Shaping a nanobody to a PepSY-like domain

An arginine near the end of the target chain, with a long side chain and an accessible backbone, is the landmark of this site. It sits on a strand of a PepSY-like domain-containing protein from Mesonia, among both charged and hydrophobic residues.

Target sequence, possibly one domain of the protein: MKILKIALLFFFGSITVYAQDLKMDEVPAKVVSTFEKEFLKANDVAWEKDKNNYKVAFKRNQMDYEVWYSSTEKEVKREVELLKSQLPKAVTKTLNKKYAAYKTGDAKMIKRASKKTLYRVEIEKENLEKIITFDENGSVLGVRTNR

Starting nanobody: QVQLVESGGGLVQAGGSLRLSCAASGRTLRVFAMGWFRQAQGKEREFVATIFLDSGKTYYTNSVKGRFTISRDDATNTVYLQMNSLKPEDTAIYYCAASDDPDPDEVYRPDFYEYWGQGTQVTVSS

Here is the predicted structure of the unmutated complex.
Amino acid sequence: MKILKIALLFFFGSITVYAQDLKMDEVPAKVVSTFEKEFLKANDVAWEKDKNNYKVAFKRNQMDYEVWYSSTEKEVKREVELLKSQLPKAVTKTLNKKYAAYKTGDAKMIKRASKKTLYRVEIEKENLEKIITFDENGSVLGVRTNR
Amino acid sequence: QVQLVESGGGLVQAGGSLRLSCAASGRTLRVFAMGWFRQAQGKEREFVATIFLDSGKTYYTNSVKGRFTISRDDATNTVYLQMNSLKPEDTAIYYCAASDDPDPDEVYRPDFYEYWGQGTQVTVSS
């Protein structure tokens, strides 16, 4: 699944200002430098202002990344789209045991500063859709269901 | 993207009641928590109440416990704040907020919430 489903939100015609596209010179130089040192060979780089943070979306090693930096160049959060095979084995084990009837869709790793790494997995069965958040040990931290 | 639209604000006499509504739209399945903050004139935005949409667990600031009740309607992606025994100090703009974070330890902090509504005015006359 592509992280760029933001276009569907503009369909509602709301005046809600989400993220604003930024040119690179509108991003603090230390933030750009920190990004470039961390993620060598990043492709399709796009910057946005997201509230008080600078978000960069890019591809690297055939994976889709989003990384949020504070104005002081600290990494606040990153999200990485994963293939099902890239999920921790403990997460896959829980999926197979508790949600065997569901097909796995999009998956993400979410890393936040000073917090546990999370894995968000979309699963579906017929008209039912769930988004499950796991820790790295396969524990279910939250479940949302479309009814 | 998630959009939040508040309604139900207005003018009410002290001791009266109001019910605020917050309708969520867009990618609502990613939302784990929805809640309310309020901002009185000249003050900082403060936590009022939050409900977790998977567990139904609720959290309230102390000054509203026993008077306000947060609830949800999953079929309509709507969260309600029933405000009873209203006092003049409850006068504020009330904002709906939503979070995609399942961690309940952060519910009182504004930066826990990714999405915000435009706000609805509640005025309680003495």

Nothing here is measured: every structure and outcome comes from a prediction model. Numbering is sequential along each chain, not by an antibody scheme. Each trial mutates the template, the best nanobody so far, and is compared with it.

What happens with V31W, L53M and E114Q together?

Prediction: The variant ranks far lower. In the template, the backbone of Val31 (CDR1) hydrogen-bonds to that landmark, target Arg144, and Leu53 (CDR2) rests against it. Glu114 (CDR3) makes a backbone hydrogen bond to target Lys51. The variant has no reliable placement, and no single mutation can be blamed.

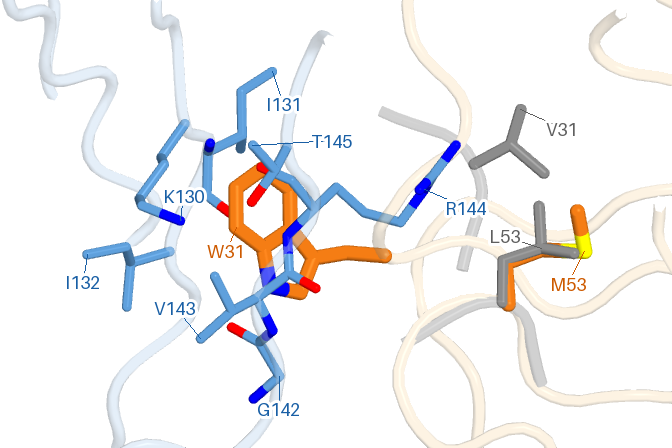
V31W and L53M, overlaid on the earlier pose near target Ile131, Val143 and Arg144, with old side chains gray, new ones orange and target residues blue. Each close-up shows one of several predicted models, with close polar atoms joined by dashes; the discussion ignores those that don't recur across predictions.

How do R27I and F32V fare in CDR1?

Prediction: Predicted affinity decreases sharply. Arg27 forms a salt bridge with target Glu122, and Phe32 lies over target Gly142, Val143 and Arg144. Losing the charge, the ring or both may explain why the pose becomes uncertain.

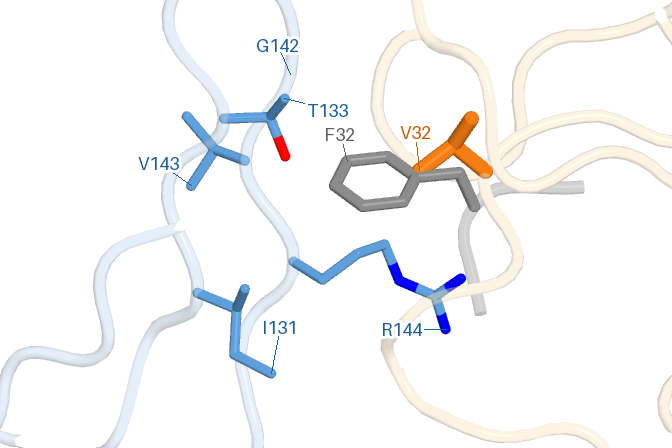
F32V near target Gly142, Val143 and Arg144.

What does L29W do in CDR1?

Prediction: It is predicted to be harmless but no better, so leucine stays. Leu29 nestles against target Glu129, Ile131 and residues 144 to 146. Tryptophan keeps much of this, adding contact with Lys130 and a backbone hydrogen bond to Arg144. Binder Asp101 loses its salt bridge to target Lys115, perhaps offsetting those gains.

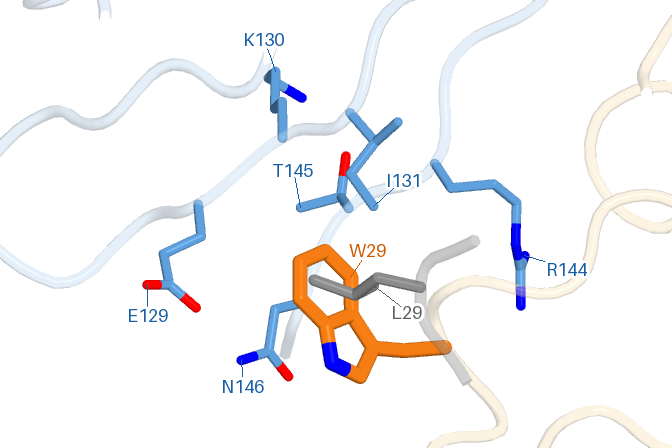
L29W among target Glu129, Ile131 and Arg144.

What about G26R, at the start of CDR1?

Prediction: The variant is inferior by the score. Gly26 has no lasting target contact, yet arginine leaves the pose uncertain. The contacts offer no explanation, though the loop may need glycine's flexibility.

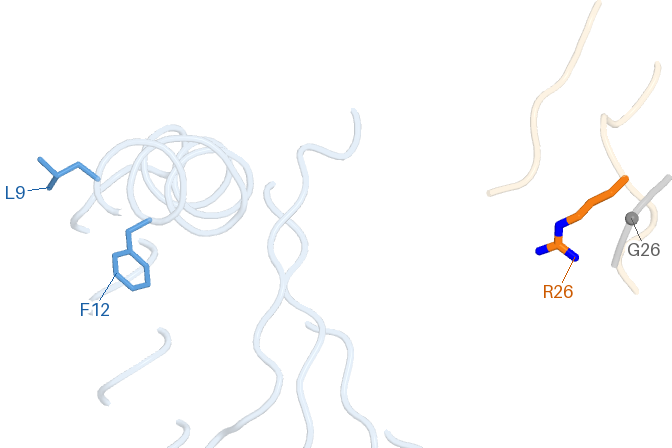
G26R with target Leu9 and Phe12.

How does F32W combine with D54I?

Prediction: The pair is predicted to bind much worse, with no dependable pose. Tryptophan enlarges the ring lying against target residues 142 to 144. Isoleucine cannot make the hydrogen bond from Asp54 (CDR2) to the backbone of target Val143. Either could be responsible.

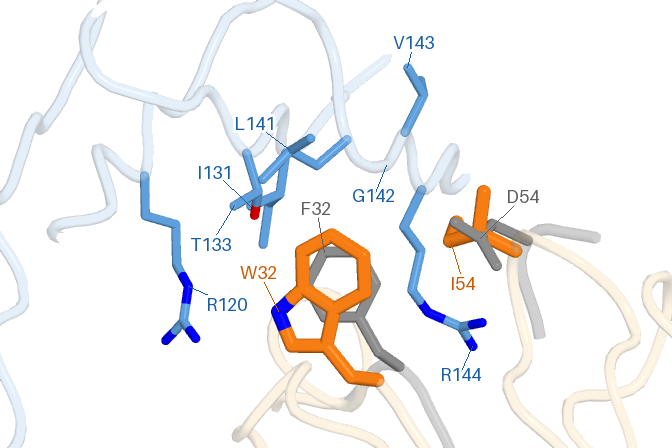
F32W and D54I near target Leu141, Val143 and Arg144.

What follows from T28G, L29R and P102G?

Prediction: The design ranks far lower. Thr28 only grazes target Arg144, but Leu29 packs broadly beside it, and Pro102 (CDR3) rests on target Thr133 and Leu141. No convincing pose remains. Glycines may loosen the loops, and the new arginine may repel Arg144.

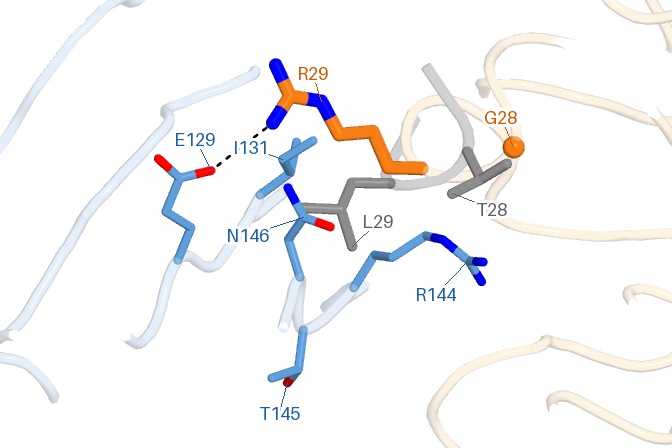
L29R and T28G near target Ile131 and Arg144.

What is the effect of G26N with D54F?

Prediction: The combination is predicted to be very harmful, and the model cannot place it reliably. Asparagine replaces a glycine with no stable contact, while phenylalanine removes the side chain that hydrogen-bonds to target Val143. Both positions have been in losing variants before, so the cause is unresolved.

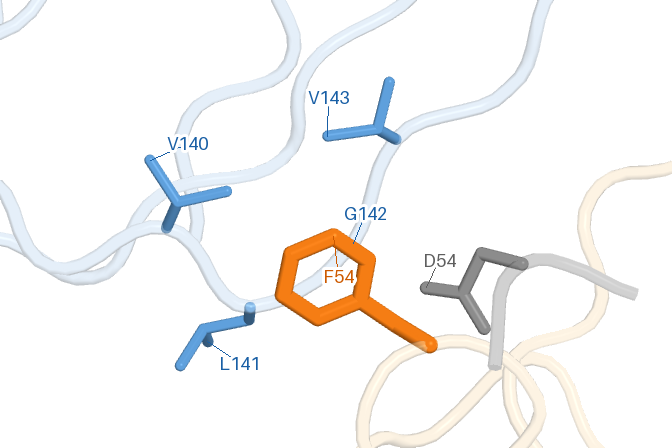
D54F beside target Leu141, Gly142 and Val143.

What does reversing a CDR3 charge with E114R do?

Prediction: Predicted affinity increases, and this becomes the template. Glu114 hydrogen-bonds to target Lys51 through its backbone but sits near the similarly charged Asp50. With arginine the pose shifts, and the residue forms a salt bridge with target Glu79, despite nearby Lys77. Binder Arg30 also pairs with target Glu122. Better charge matching is the likely benefit.

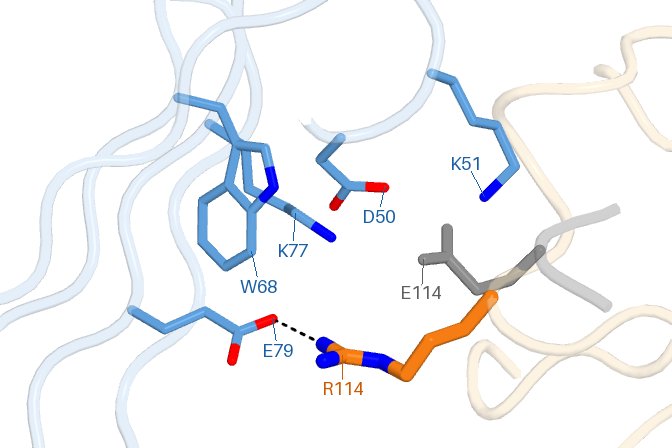
E114R with target Asp50, Lys51, Lys77 and Glu79.

How do R30M, V31P and D105L perform?

Prediction: They are far inferior by the score, with no trustworthy pose. Methionine cannot keep Arg30's salt bridge to target Glu122. Proline lacks a backbone NH, which could disrupt Val31's hydrogen bond to target Arg144. Asp105 (CDR3) has no consistent contact to lose.

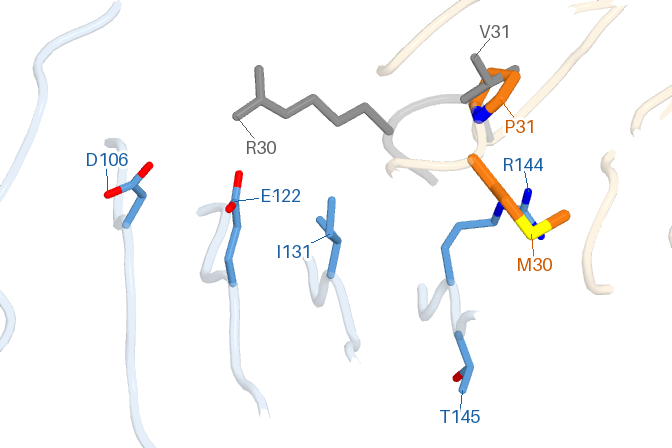
R30M and V31P, overlaid on the earlier pose near target Glu122 and Arg144.

What comes of D101Y and P102L in CDR3?

Prediction: The pair is predicted to bind much better, and both mutations enter the template. Position 101 trades a salt bridge with target Arg112 for tyrosine packing against Ile110 and Leu118. Leu102 keeps proline's contact with target Leu141 and adds a backbone hydrogen bond to Thr133, plausibly through its newly available NH. Binder Arg30 gains a salt bridge to target Asp106, and binder Phe32 reaches target Arg120 and Ile132. Covering hydrophobic surface probably helps, but the credit cannot be divided.

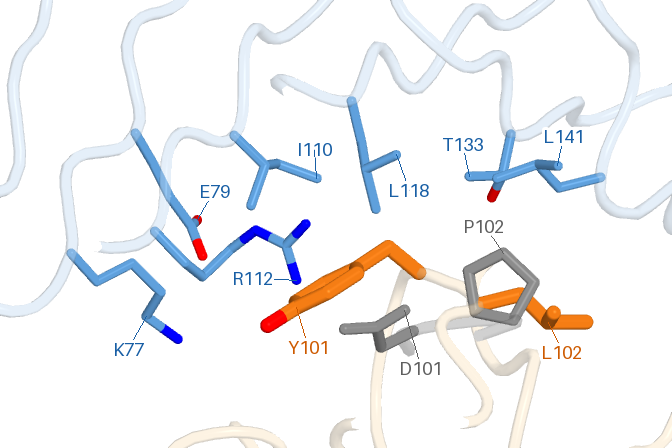
D101Y and P102L near target Ile110, Leu118, Thr133 and Leu141.

What happens with F52R, D111M and R114K?

Prediction: The variant ranks higher, and all three are carried forward. Met111 (CDR3) gives up aspartate's hydrogen bond to target Asn53 and packs against Trp68 and Lys77, surfaces suited to a flexible nonpolar chain. Lys114 keeps the salt bridges that arginine by now makes with target Glu66 and Glu79. Arg52 (CDR2) merely brushes target Leu141, where phenylalanine had no regular contact. Binder Leu53 gains a backbone hydrogen bond to target Arg144, while binder Asp54 loses its bond to Val143. The methionine packing is a plausible contributor, untested alone.

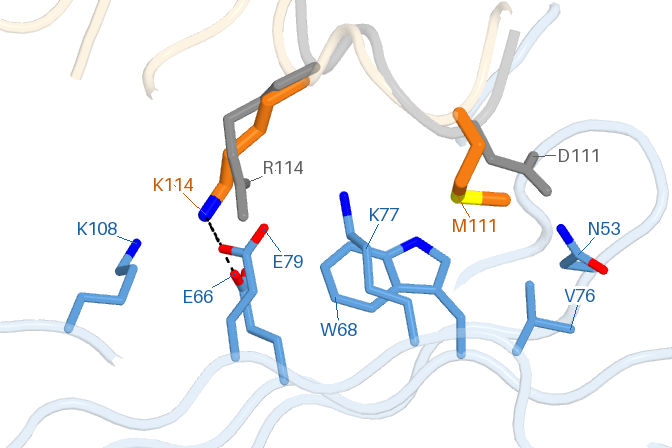
R114K and D111M near target Glu66, Trp68, Lys77 and Glu79.

What does D54V do by itself?

Prediction: Predicted affinity decreases greatly, and the pose becomes unreliable. Asp54 now only skims target residues 141 to 144, so its contacts do not explain this. Aspartate may support the CDR2 turn or complement target Arg144, roles that valine, isoleucine and phenylalanine would all fill poorly.

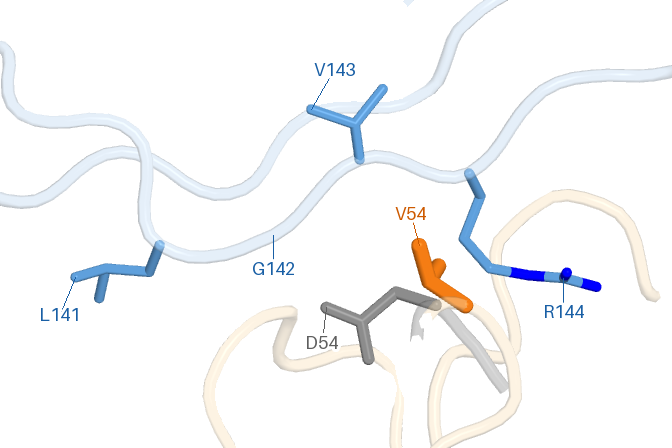
D54V, overlaid on the earlier pose beside target Leu141 to Arg144.

How does L29W fare on the current template?

Prediction: This time it is predicted to be harmful. Tryptophan again adds contact with target Lys130 and a backbone hydrogen bond to Arg144. However, binder Arg27 loses salt bridges to target Glu122 and Glu129, and binder Arg30 loses the one to Asp106. The larger ring may displace a loop that now has more to lose.

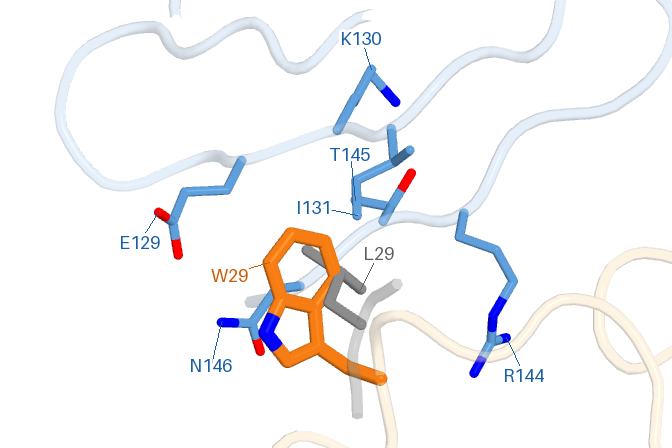
L29W with target Glu129, Lys130, Ile131 and Arg144.

What about Y101F with L102G?

Prediction: The design is far inferior by the score. The pose shifts, and Phe101 leaves the tyrosine's site on target Ile110 and Leu118 for one around Lys108, Arg120 and Ile131. The backbone hydrogen bond at position 102 moves from target Thr133 to Arg120. Losing the hydroxyl or loosening the backbone may let CDR3 settle less favorably.

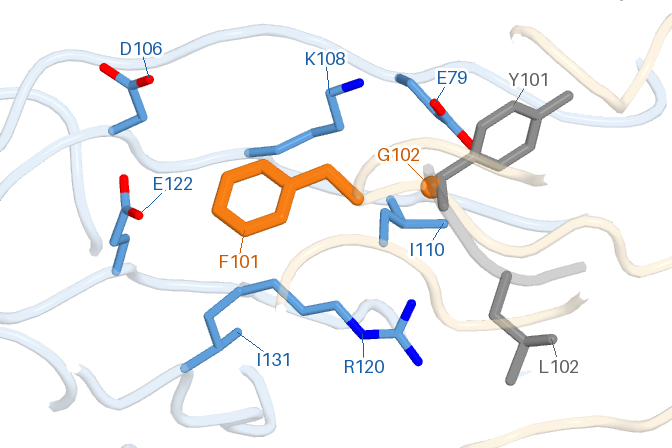
Y101F and L102G near target Lys108, Arg120 and Ile131, with the old binder overlaid on the new pose.

How do Y101D, L102Y and M111D work together?

Prediction: They are predicted to bind much worse. In a shifted pose, Asp101 pairs with target Lys77 instead of covering Ile110 and Leu118, and Asp111 abandons target Trp68 for a backbone hydrogen bond to Lys51. Tyr102 packs on target Leu118, Thr133 and Leu141, but binder Arg27 and Arg30 lose salt bridges. The new contacts apparently cannot make up for the lost ones.

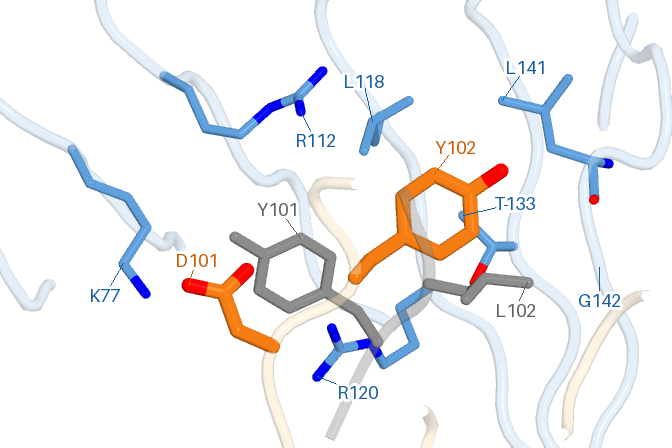
L102Y and Y101D near target Lys77, Leu118, Thr133 and Leu141.

What results from F32I with Y101D?

Prediction: The variant ranks far lower and lacks a credible pose. Phe32 spans target Arg120, Ile131, Ile132 and residues 142 to 144, while Tyr101 covers target Ile110 and Leu118. Removing both rings probably strips away too much packing.

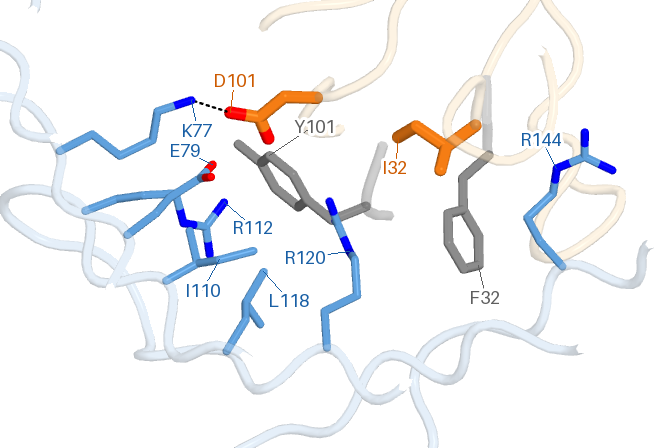
F32I and Y101D near target Ile110, Leu118, Arg120 and Arg144.

What do R27T, F32I and L53F do?

Prediction: Predicted affinity decreases steeply, and placement is uncertain. Threonine cannot make Arg27's salt bridges to target Glu122 and Glu129, isoleucine removes the ring at 32, and phenylalanine may crowd target Arg144 where Leu53 fits. Their separate costs are unknown.

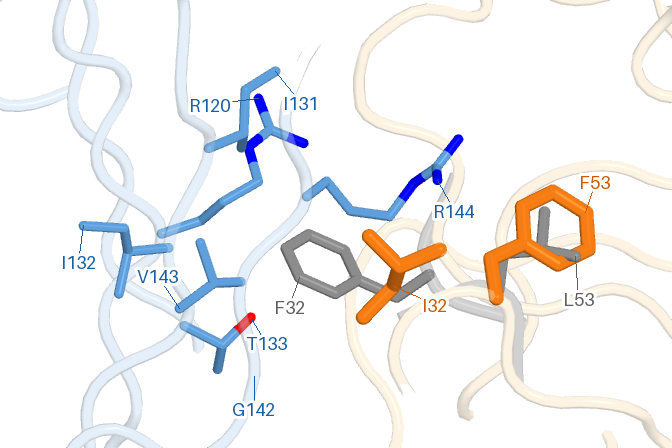
F32I and L53F, overlaid on the earlier pose near target Ile131 and Arg144.

The best design carries F52R, D101Y, P102L, D111M and E114K. It ranks far higher than the start, and its predicted interface is confident.

Final nanobody: QVQLVESGGGLVQAGGSLRLSCAASGRTLRVFAMGWFRQAQGKEREFVATIRLDSGKTYYTNSVKGRFTISRDDATNTVYLQMNSLKPEDTAIYYCAASDYLDPDEVYRPMFYKYWGQGTQVTVSS

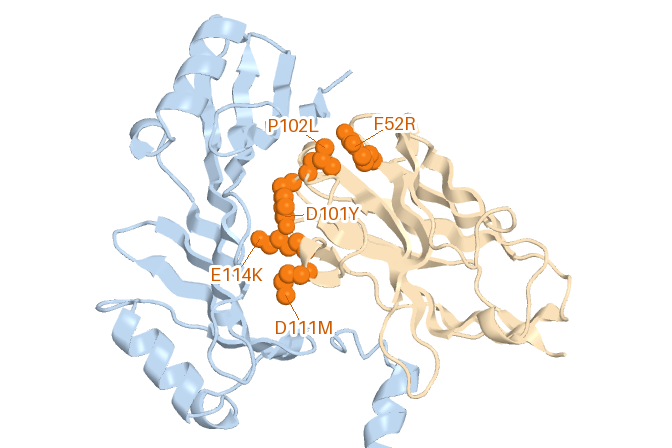
The final complex, with the target pale blue, the binder pale orange and side chains that differ from the start as orange spheres.

What does this target want from a binder?

The predictions favor gripping target Arg144 and its surroundings with leucine at 29, phenylalanine at 32, and backbone hydrogen bonds from Val31 and Leu53. Arginines at 27 and 30 meet target Asp106, Glu122 and Glu129. In CDR3, they favor tyrosine at 101 over target Ile110 and Leu118, a leucine at 102 whose backbone bonds to Thr133, methionine at 111 against Trp68, and a positive side chain at 114 facing Glu66 and Glu79. Binder Asp100, Asp103 and Glu106, never mutated, pair with the target's basic residues.

The predictions argue against tryptophan at 29, hydrophobic residues at 54 and arginine at 26. Variants that replace Phe32, neutralize the CDR1 arginines or put glycine at 102 also rank far lower, although those mutations always come with others.